Q: What surface of the target does this binder cover?

A: The target is bacterial D-alanine--D-alanine ligase, an enzyme of cell wall synthesis. The 64-residue minibinder, with two helices joined by a loop, covers an alanine-rich helix face, the strand and loop beside it, a tyrosine-bearing helix and a nearby charged patch. Every structure and outcome here comes from computation, and none from measurement.

Q: These are the sequences I have.

Target: MSVNLEPDLTPLAGKPVAVLLGGKSAERKVSLNSGATIVEALRALNLDVRAVDTADDSWIDQLHGVGFAFIALHGPGGEDGTIQGALQSMGIPYSGSGVLGSSLAMDKLRTKQLWQGVGVSTGAFVPLAEDSDWEGIIERLGKVFVKPACEGSSIGMTPATNALTLKAAYRAAAEYGTGVIAEQFIDGPEYTVAILGDQALPSIRMETDNEFYDYEAKYLSNDTRYQCPSDLDEYEESQLARLALRAFDTLGCEVWGRVDVMRGANGRFYVLEVNTVPGMTSHSLVPMAARAAHMTIESLVAHIISLSLEQKRNG

Starting binder: MTKLEILEMIAVELIKDYKKWRAEFLQENGLDPSEVDPLLVEPDLMKKQDKKRKIYQEVKREEQ

Here is the predicted structure of the unmutated complex.
């Protein structure tokens, strides 16, 4: 589906659009802000918009008569297939990836296993367990980042450069109960690519001053800076775009999302993860990339709805 | 308790202190965790952790 076409909203047939926002996850405040931005954009398009906070136990009743649900719920519950499955069972069309794509993308271990299996460039990784060969893992992978497999981004990741700190990072991450992954450190800049339909929007380079340390070392506290369009030339941008689109497609993700990618010292790109319900606040990266592509926020949300309405999810 | 067990305990506590602070900081400020530096560190947290880091470093040096 090409985003160069005018979005077709006629299938809404004048029915209200619900924006699902808030919720109970740790990302509630970001979700409220994303949701508010989306509500304002949809109302500027003269749509009948109903803001629905899923922390309210009556949220299902509030969906009566809606023609579309725009999901602005970040993290578990909103990005893991749960809300998608509920909406699909209710026969309500909804924004973004379906149950399969959302569920896979939320599981960082299974995502990387799938990418490795189909030849999508991603960094080396290993699942961790209480009986892991800590020294062998460090010997094979060198420096690593440790994180829970299925948690949201709020808990971050922990660097480890030796067996002792790797085991400690595992124990801290294991308390979340979702499995634990160690990923090889890739020394180089981070990029992110917003996806809309079958197209990659202009990439963003994320710049920080932080250096990789273990726990003896000082972490630097810095403002994250964004460069959009990034520093890549036309060829490099094309290579990044193809990788991001393939990584997104192979997980069964659809409509829109954001793909995070590292560039190694060898110049190669390595996919980190896919965000299926990326932030939509005024400072968020997808709106930033859309602006670089000369799209207003109103146009962006209209394309998301139009593309979502073309998905066949009910039998 | 062995030196290795002590180092592990201190490292686990440092990691847990950081993760708790990071989650609370991002939530309180309405920041999108997927769009901020995954190694974000607040300066006052660094000061609070300096004592634990010094103990960790001393125990590690004694092992060598």
């Amino acid at each position: 589906m090409s985003v160069n076409l005018e979005p077709d909203l006629t299938p809404l047939a004048g029915k209200p659009v619900a924006v699902l926002l808030g919720g109970k996850s740790a990302e509630r405040k970001v979700s409220l802000n994303s949701g508010a931005t989306i509500v304002e954009a949809l109302r500027a398009l003269n749509l009948d918009v109903r803001a629905v906070d899923t922390a309210d136990d009556s949220w299902i009743d509030q969906l009566h008569g809606v023609g579309f649900a725009f999901i602005a719920l970040h993290g578990p519950g909103g990005e893991d297939g749960t809300i998608q499955g509920a909406l699909q069972s209710m026969g309500i069309p909804y924004s973004g990836s379906g149950v399969l794509g959302s569920s896979l993308a939320m599981d960082k271990l299974r995502t990387k296993q799938l990418w490795q299996g189909v030849g999508v460039s991603t960094g080396a990784f290993v699942p961790l367990a209480e009986d892991s060969d800590w020294e062998g893992i460090i010997e094979r992978l060198g420096k690593v980042f440790v994180k829970p497999a299925c948690e949201g981004s709020s808990i971050g990741m922990t660097p480890a450069t030796n067996a002792l700190t790797l085991k400690a990072a595992y124990r801290a991450a294991a308390e979340y109960g979702t499995g634990v992954i160690a990923e090889q450190f890739i020394d180089g800049p981070e990029y992110t690519v917003a996806i809309l339909g079958d197209q990659a929007l202009p990439s963003i380079r994320m710049e920080t001053d932080n250096e990789f340390y273990d726990y003896e070392a000082k972490y630097l506290s810095n403002d994250t800076r964004y460069q959009c369009p990034s520093d890549l030339d036309e060829y490099e941008e094309s290579q990044l775009a193809r990788l991001a689109l393939r990584a997104f497609d192979t997980l069964g993700c659809e409509v829109w999302g954001r793909v995070d990618v590292m560039r190694g010292a060898n110049g190669r790109f390595y996919v980190l993860e896919v965000n299926t319900v990326p932030g939509m606040t005024s400072h968020s990266l997808v709106p930033m990339a859309a602006r670089a592509a000369h799209m207003t926020i109103e146009s962006l949300v209209a394309h998301i709805i139009s593309l979502s309405l073309e998905q066949k999810r009910n039998g | 308790m062995t030196k290795l067990e002590i180092l592990e305990m201190i490292a686990v506590e440092l990691i847990k202190d950081y993760k708790k602070w990071r989650a609370e900081f991002l939530q309180e400020n309405g920041l999108d965790p997927s769009e901020v530096d995954p190694l974000l560190v607040e300066p006052d947290l660094m000061k609070k952790q300096d004592k634990k880091r010094k103990i960790y470093q001393e125990v590690k040096r004694e092992e060598q």

Each mutant is compared with the incumbent, the best design so far. What does V41G do in the binder's loop?

A: Predicted affinity falls sharply. Binder Val41 rests against target Tyr219 in the starting design, whereas the glycine mutant cannot be placed reliably on the target. Losing that nonpolar contact or loosening the backbone may be responsible, but there are no dependable new contacts to check this against.

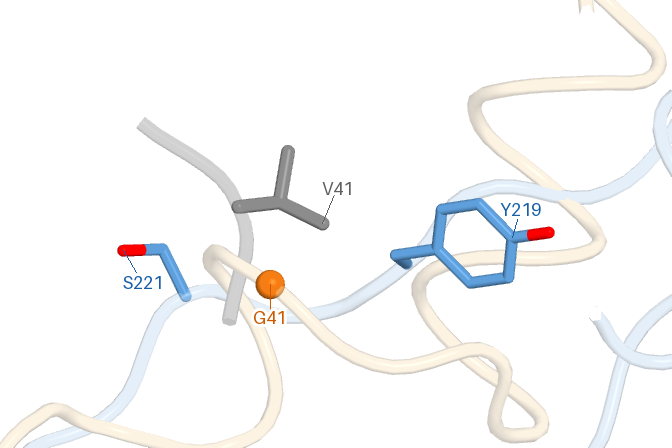
V41G is shown near target Tyr219 and Ser221, with the old side chain in gray, the new residue in orange and the target's residues in blue. Throughout, dashed lines are the polar contacts of just the one model drawn; the discussion ignores those that don't recur across predictions.

Q: How does P33T fare, in the same loop?

A: It ranks far lower than the start. Binder Pro33 fits against target Glu27, Ser153 and Ser154, and with threonine no trustworthy arrangement of the complex emerges. Proline restricts the backbone, so it plausibly holds the loop in a shape that suits this surface.

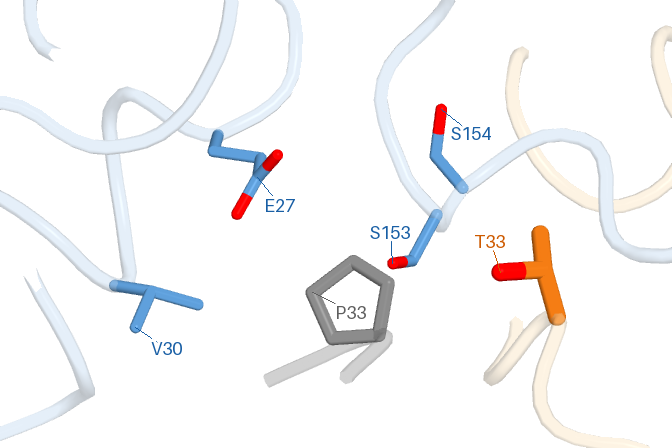
P33T is shown with target Glu27, Val30, Ser153 and Ser154.

Q: And E8F, in the first helix?

A: The modelled interaction gets much weaker. Binder Glu8 lies against target Lys167 and forms a salt bridge with Arg171. Phenylalanine cannot pair with these positive side chains, which may explain the drop, although the mutant's position is too uncertain to describe.

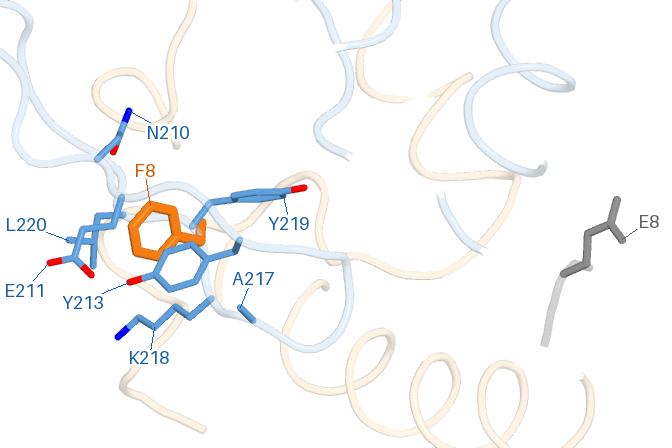
E8F is overlaid on the earlier pose, with target Tyr213, Lys218 and Tyr219 among the residues drawn.

Q: What about K19H, further along that helix?

A: Predicted affinity rises, and this mutant becomes the incumbent. Binder Lys19 hydrogen-bonds to target Thr158 and the backbone of Ile155. Histidine keeps the Thr158 bond and trades the other for close contact with target Gly156 and Met157, suggesting that a compact polar ring fits better than a long charged chain. Other contacts adjust too: binder Val12 meets target Arg171, while binder Arg22 and Pro33 leave target Ser153 and gain hydrogen bonds to Ser154.

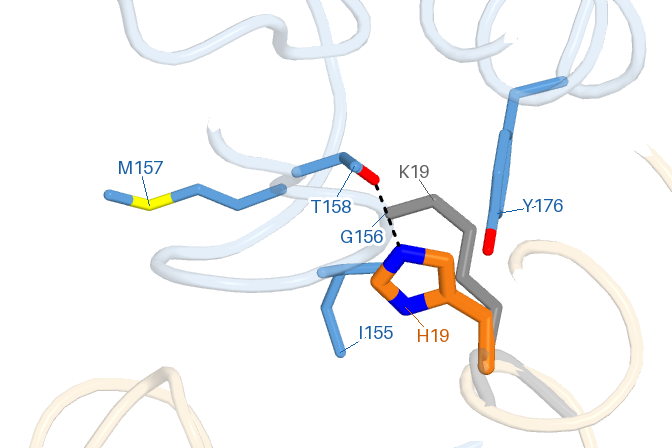
K19H is shown with target Ile155, Gly156, Met157 and Thr158.

Q: With His19 in place, what does N29L do?

A: It ranks lower and is not kept. Neither asparagine nor leucine makes lasting contact with the target from this spot near the end of the first helix, so the contacts do not explain the loss.

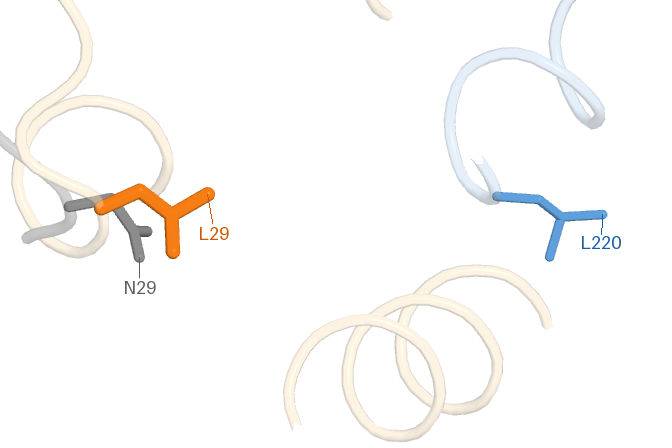
N29L is shown with target Leu220.

Q: How does the loop edit P38Y turn out?

A: It is computed to be unfavorable. Binder Pro38 touches target Met157. Tyrosine also reaches target Phe145, Lys147, Glu190 and Leu272, and hydrogen-bonds to Lys147, Glu183 and, through its backbone, Glu190. Meanwhile, despite some gains elsewhere, the first helix loses ground: binder Leu7 leaves target Leu164, binder Glu8 loses its salt bridge to target Arg171, and binder His19 parts from target Met157. Accommodating the large ring may cost more than its own contacts return.

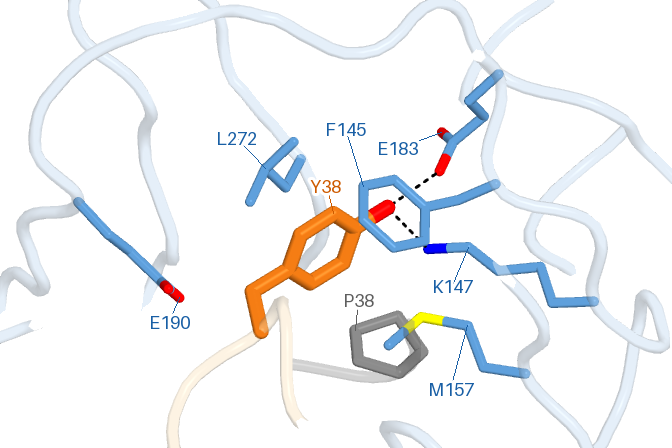
P38Y is shown with target Phe145, Lys147, Met157, Glu183 and Glu190.

Q: What happens with K52V, in the second helix?

A: The modelled interaction gets stronger, making K19H/K52V the incumbent. Binder Lys52 has no persistent partner on the target, and valine only grazes target Leu164. Elsewhere, binder His19 gains a hydrogen bond to the backbone of target Gly156, and the backbone of binder Asp37 gains one to target Tyr219, while some packing along the first helix is lost. With so little direct contact, the benefit may come from a shift in how the binder sits.

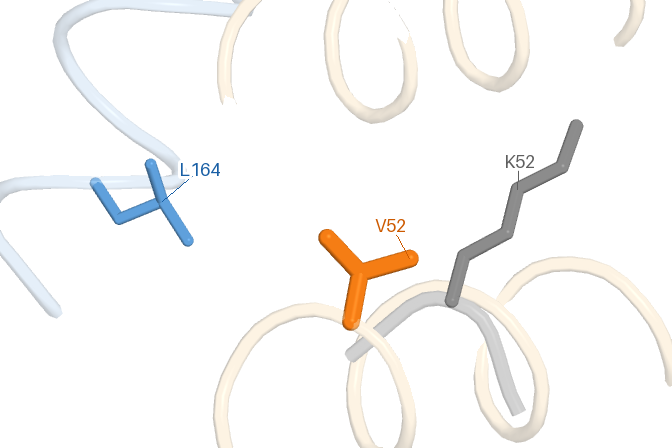
K52V is shown with target Leu164.

Q: What does H19F do on that background?

A: Predicted affinity is essentially unchanged, so histidine stays. Binder His19 hydrogen-bonds to target Thr158 and the Gly156 backbone. Phenylalanine cannot make those bonds, but it remains against Gly156 and adds contact with target Met157, Ala172 and Tyr176. The wider nonpolar contact seems to offset the lost polar bonds.

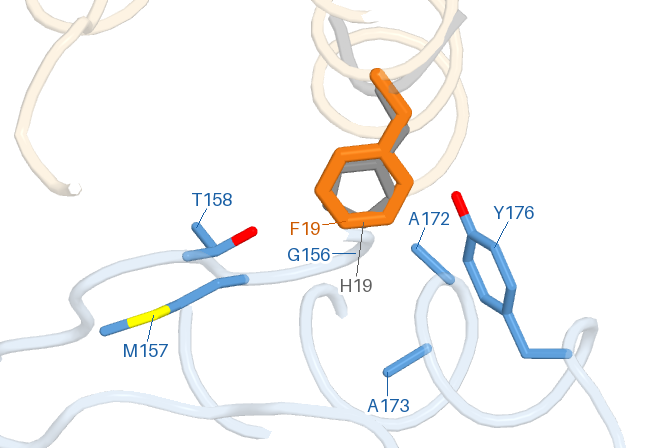
H19F is shown with target Gly156, Met157, Thr158, Ala172 and Tyr176.

Q: And V41G, this time on K19H/K52V?

A: Here it ranks higher, and the incumbent becomes K19H/V41G/K52V. Before the edit, binder Val41 now sits against target Pro159 instead of Tyr219. Glycine merely brushes target Tyr215, but binder Glu42 and Met46 both settle against Pro159, and Glu42 forms a salt bridge with target Lys143. Removing the valine may make room for these neighbors. The same edit ranks far lower on the starting design, so its effect appears to depend on where the rest of the binder places this residue.

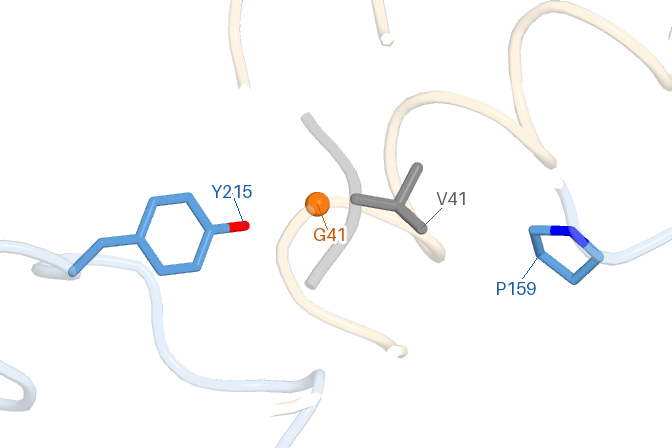
V41G is shown with target Pro159 and Tyr215.

Q: How does M9E do, in the first helix?

A: It ranks about level with the incumbent and is not adopted. Binder Met9 has no regular target contact, and glutamate forms a salt bridge with target Arg171. However, neighboring binder Glu8 loses the bridge it now has with target Lys167, so the gain and loss may cancel.

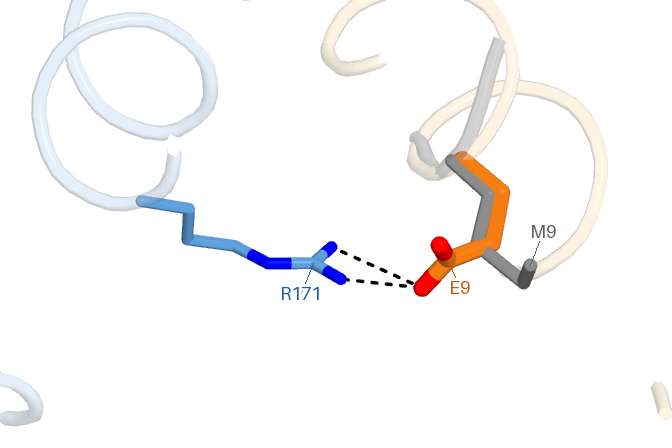
M9E is shown with target Arg171.

Q: What about P33K?

A: Predicted affinity falls. In the incumbent, binder Pro33 nestles against target Glu27 and Ile155, and its backbone hydrogen-bonds to Ser154. Lysine forms salt bridges with target Glu27 and Glu79 and lies along Gly152 and Ser153. But binder Ser34 loses its backbone bond to target Arg258, and binder Glu35 loses both its salt bridge to Arg258 and its bond to the backbone of target Leu285. Together with P33T, this suggests that proline serves to position the loop residues that follow it.

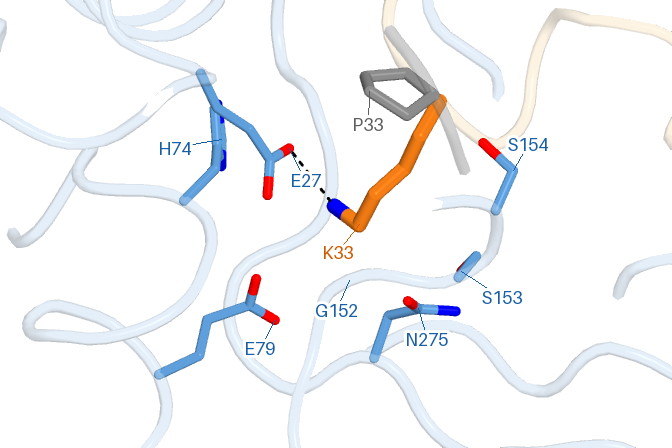
P33K is shown with target Glu27, Glu79, Gly152, Ser153 and Ser154.

Q: What comes of L31Y, near the start of the loop?

A: It is computed to be neutral, and leucine remains. Both side chains lean on target Tyr219. The binder's tyrosine adds a hydrogen bond to that residue's backbone, which may gain little because the same groups could otherwise bond to water.

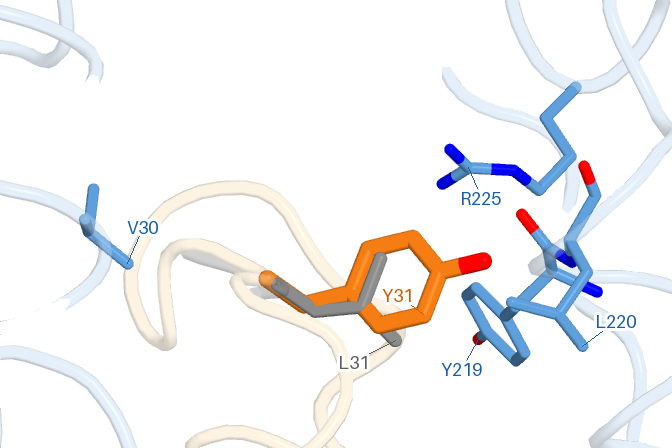
L31Y is shown with target Val30, Tyr219, Leu220 and Arg225.

Q: How does H19Y compare?

A: The ranking hardly moves, so the incumbent stands. Binder His19 here hydrogen-bonds to target Thr158 and the backbones of Gly156 and Met157. Tyrosine keeps the Thr158 and Gly156 bonds, gives up the Met157 bond and reaches target Ala172 and Tyr176. As with phenylalanine, the site appears to accept different flat rings about equally.

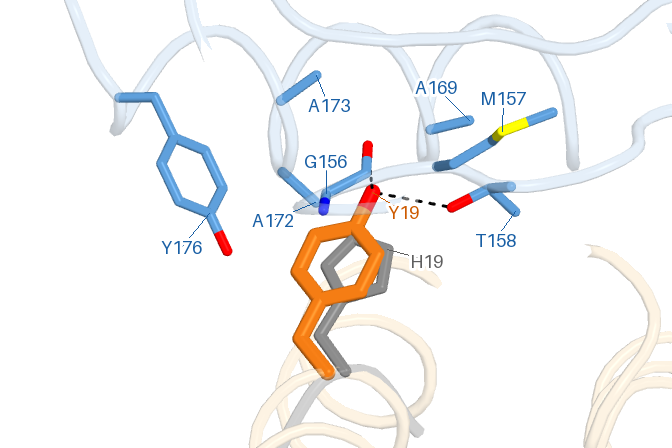
H19Y is shown with target Gly156, Met157, Thr158, Ala172 and Tyr176.

Q: And Q49T, in the second helix?

A: The modelled interaction stays about as strong, and the edit is not carried forward. Binder Gln49 touches and hydrogen-bonds to target Thr165, which the shorter threonine scarcely reaches. That bond therefore seems to contribute little.

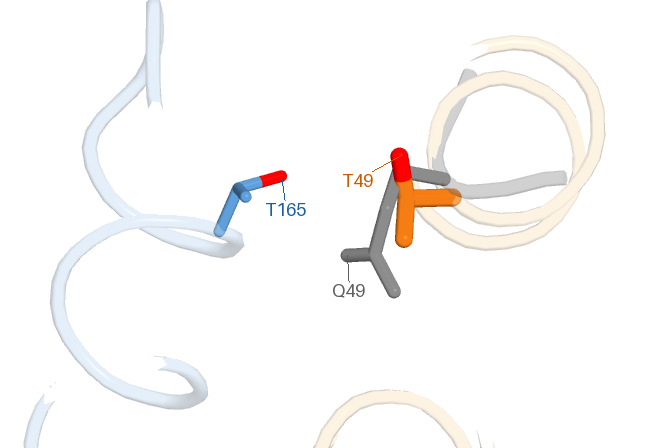
Q49T is shown with target Thr165.

Q: What does I15V do, in the first helix?

A: Predicted affinity holds steady, and isoleucine is retained. Binder Ile15 covers target Thr158, Ala168, Ala169 and Ala172, and valine covers the same residues with one carbon fewer. Binder Ala11 gains contact with target Leu164, while binder Gln49 loses its bond to target Thr165. Either branched side chain appears to suit this largely nonpolar patch.

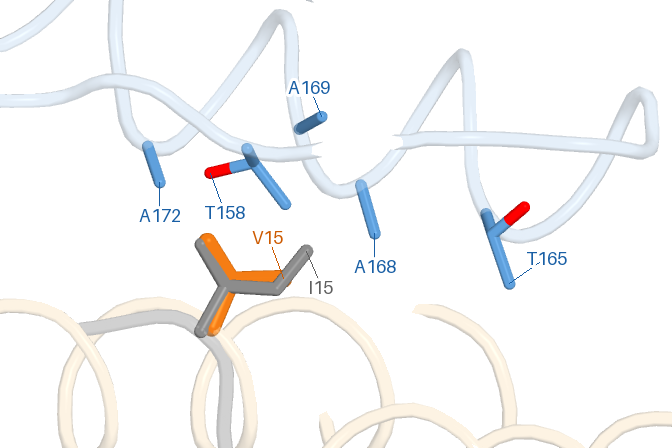
I15V is shown with target Thr158, Ala168, Ala169 and Ala172.

Q: How about the charge reversal E28R?

A: It ranks about the same, leaving the incumbent in place. Binder Glu28, late in the first helix, hydrogen-bonds through its backbone to target Lys29. Arginine instead forms a salt bridge with target Glu216, while the backbone of binder Gln27 takes over the Lys29 bond and binder Phe25 meets target Tyr219. The reversal may be tolerated because the original bond does not use the acidic side chain.

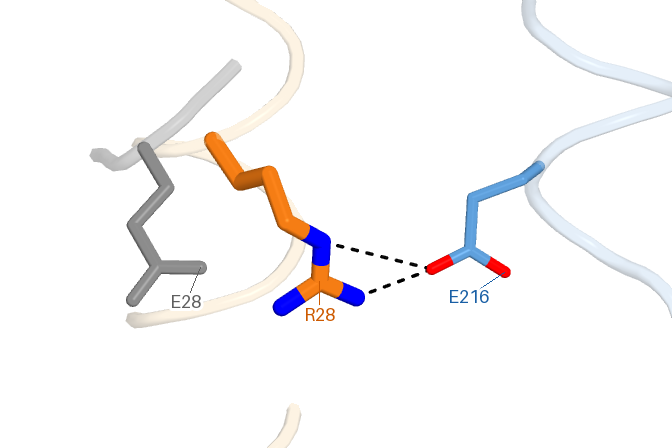
E28R is shown with target Glu216.

Q: Which design ranks highest overall?

A: K19H/V41G/K52V does. It ranks far above the start, and its interface is predicted with confidence.

Its sequence is: MTKLEILEMIAVELIKDYHKWRAEFLQENGLDPSEVDPLLGEPDLMKKQDKVRKIYQEVKREEQ

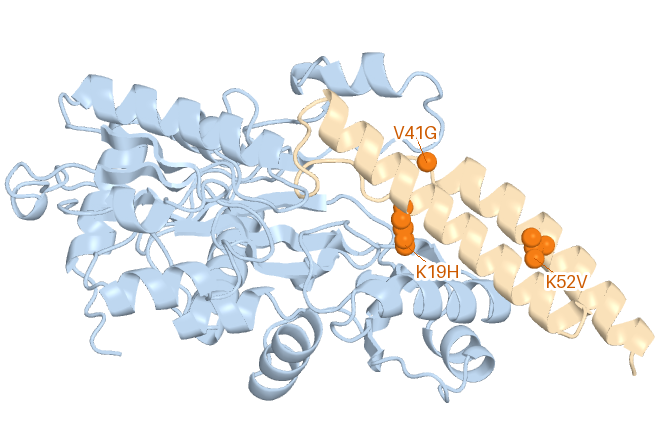
The whole final complex is shown with the target in pale blue, the binder in pale orange and the K19H/V41G/K52V positions as orange spheres.

Q: What does this target want from a binder?

A: In the first helix, the predictions favor a branched nonpolar residue at binder position 15, over the target's alanines, and a ring at 19, beside target Gly156 and Thr158, where histidine, phenylalanine and tyrosine perform alike. They favor glutamate over phenylalanine at 8, facing target Lys167 and Arg171. Binder Trp21, Phe25, Leu31, Val36 and Leu40 cover target Tyr215 and Tyr219 in the model, though of these only position 31 is varied.

In the loop, they favor proline at 33, with binder Ser34 and Glu35 engaging target Arg258, and proline over bulky tyrosine at 38. Valine is preferred to lysine at 52, and glycine at 41 is favored with His19 and Val52 present but strongly disfavored in the starting design. They also argue against leucine at 29, for reasons the contacts leave open. More broadly, they discourage adding salt bridges or hydrogen bonds at the expense of existing ones, so each edit is best judged across the whole interface.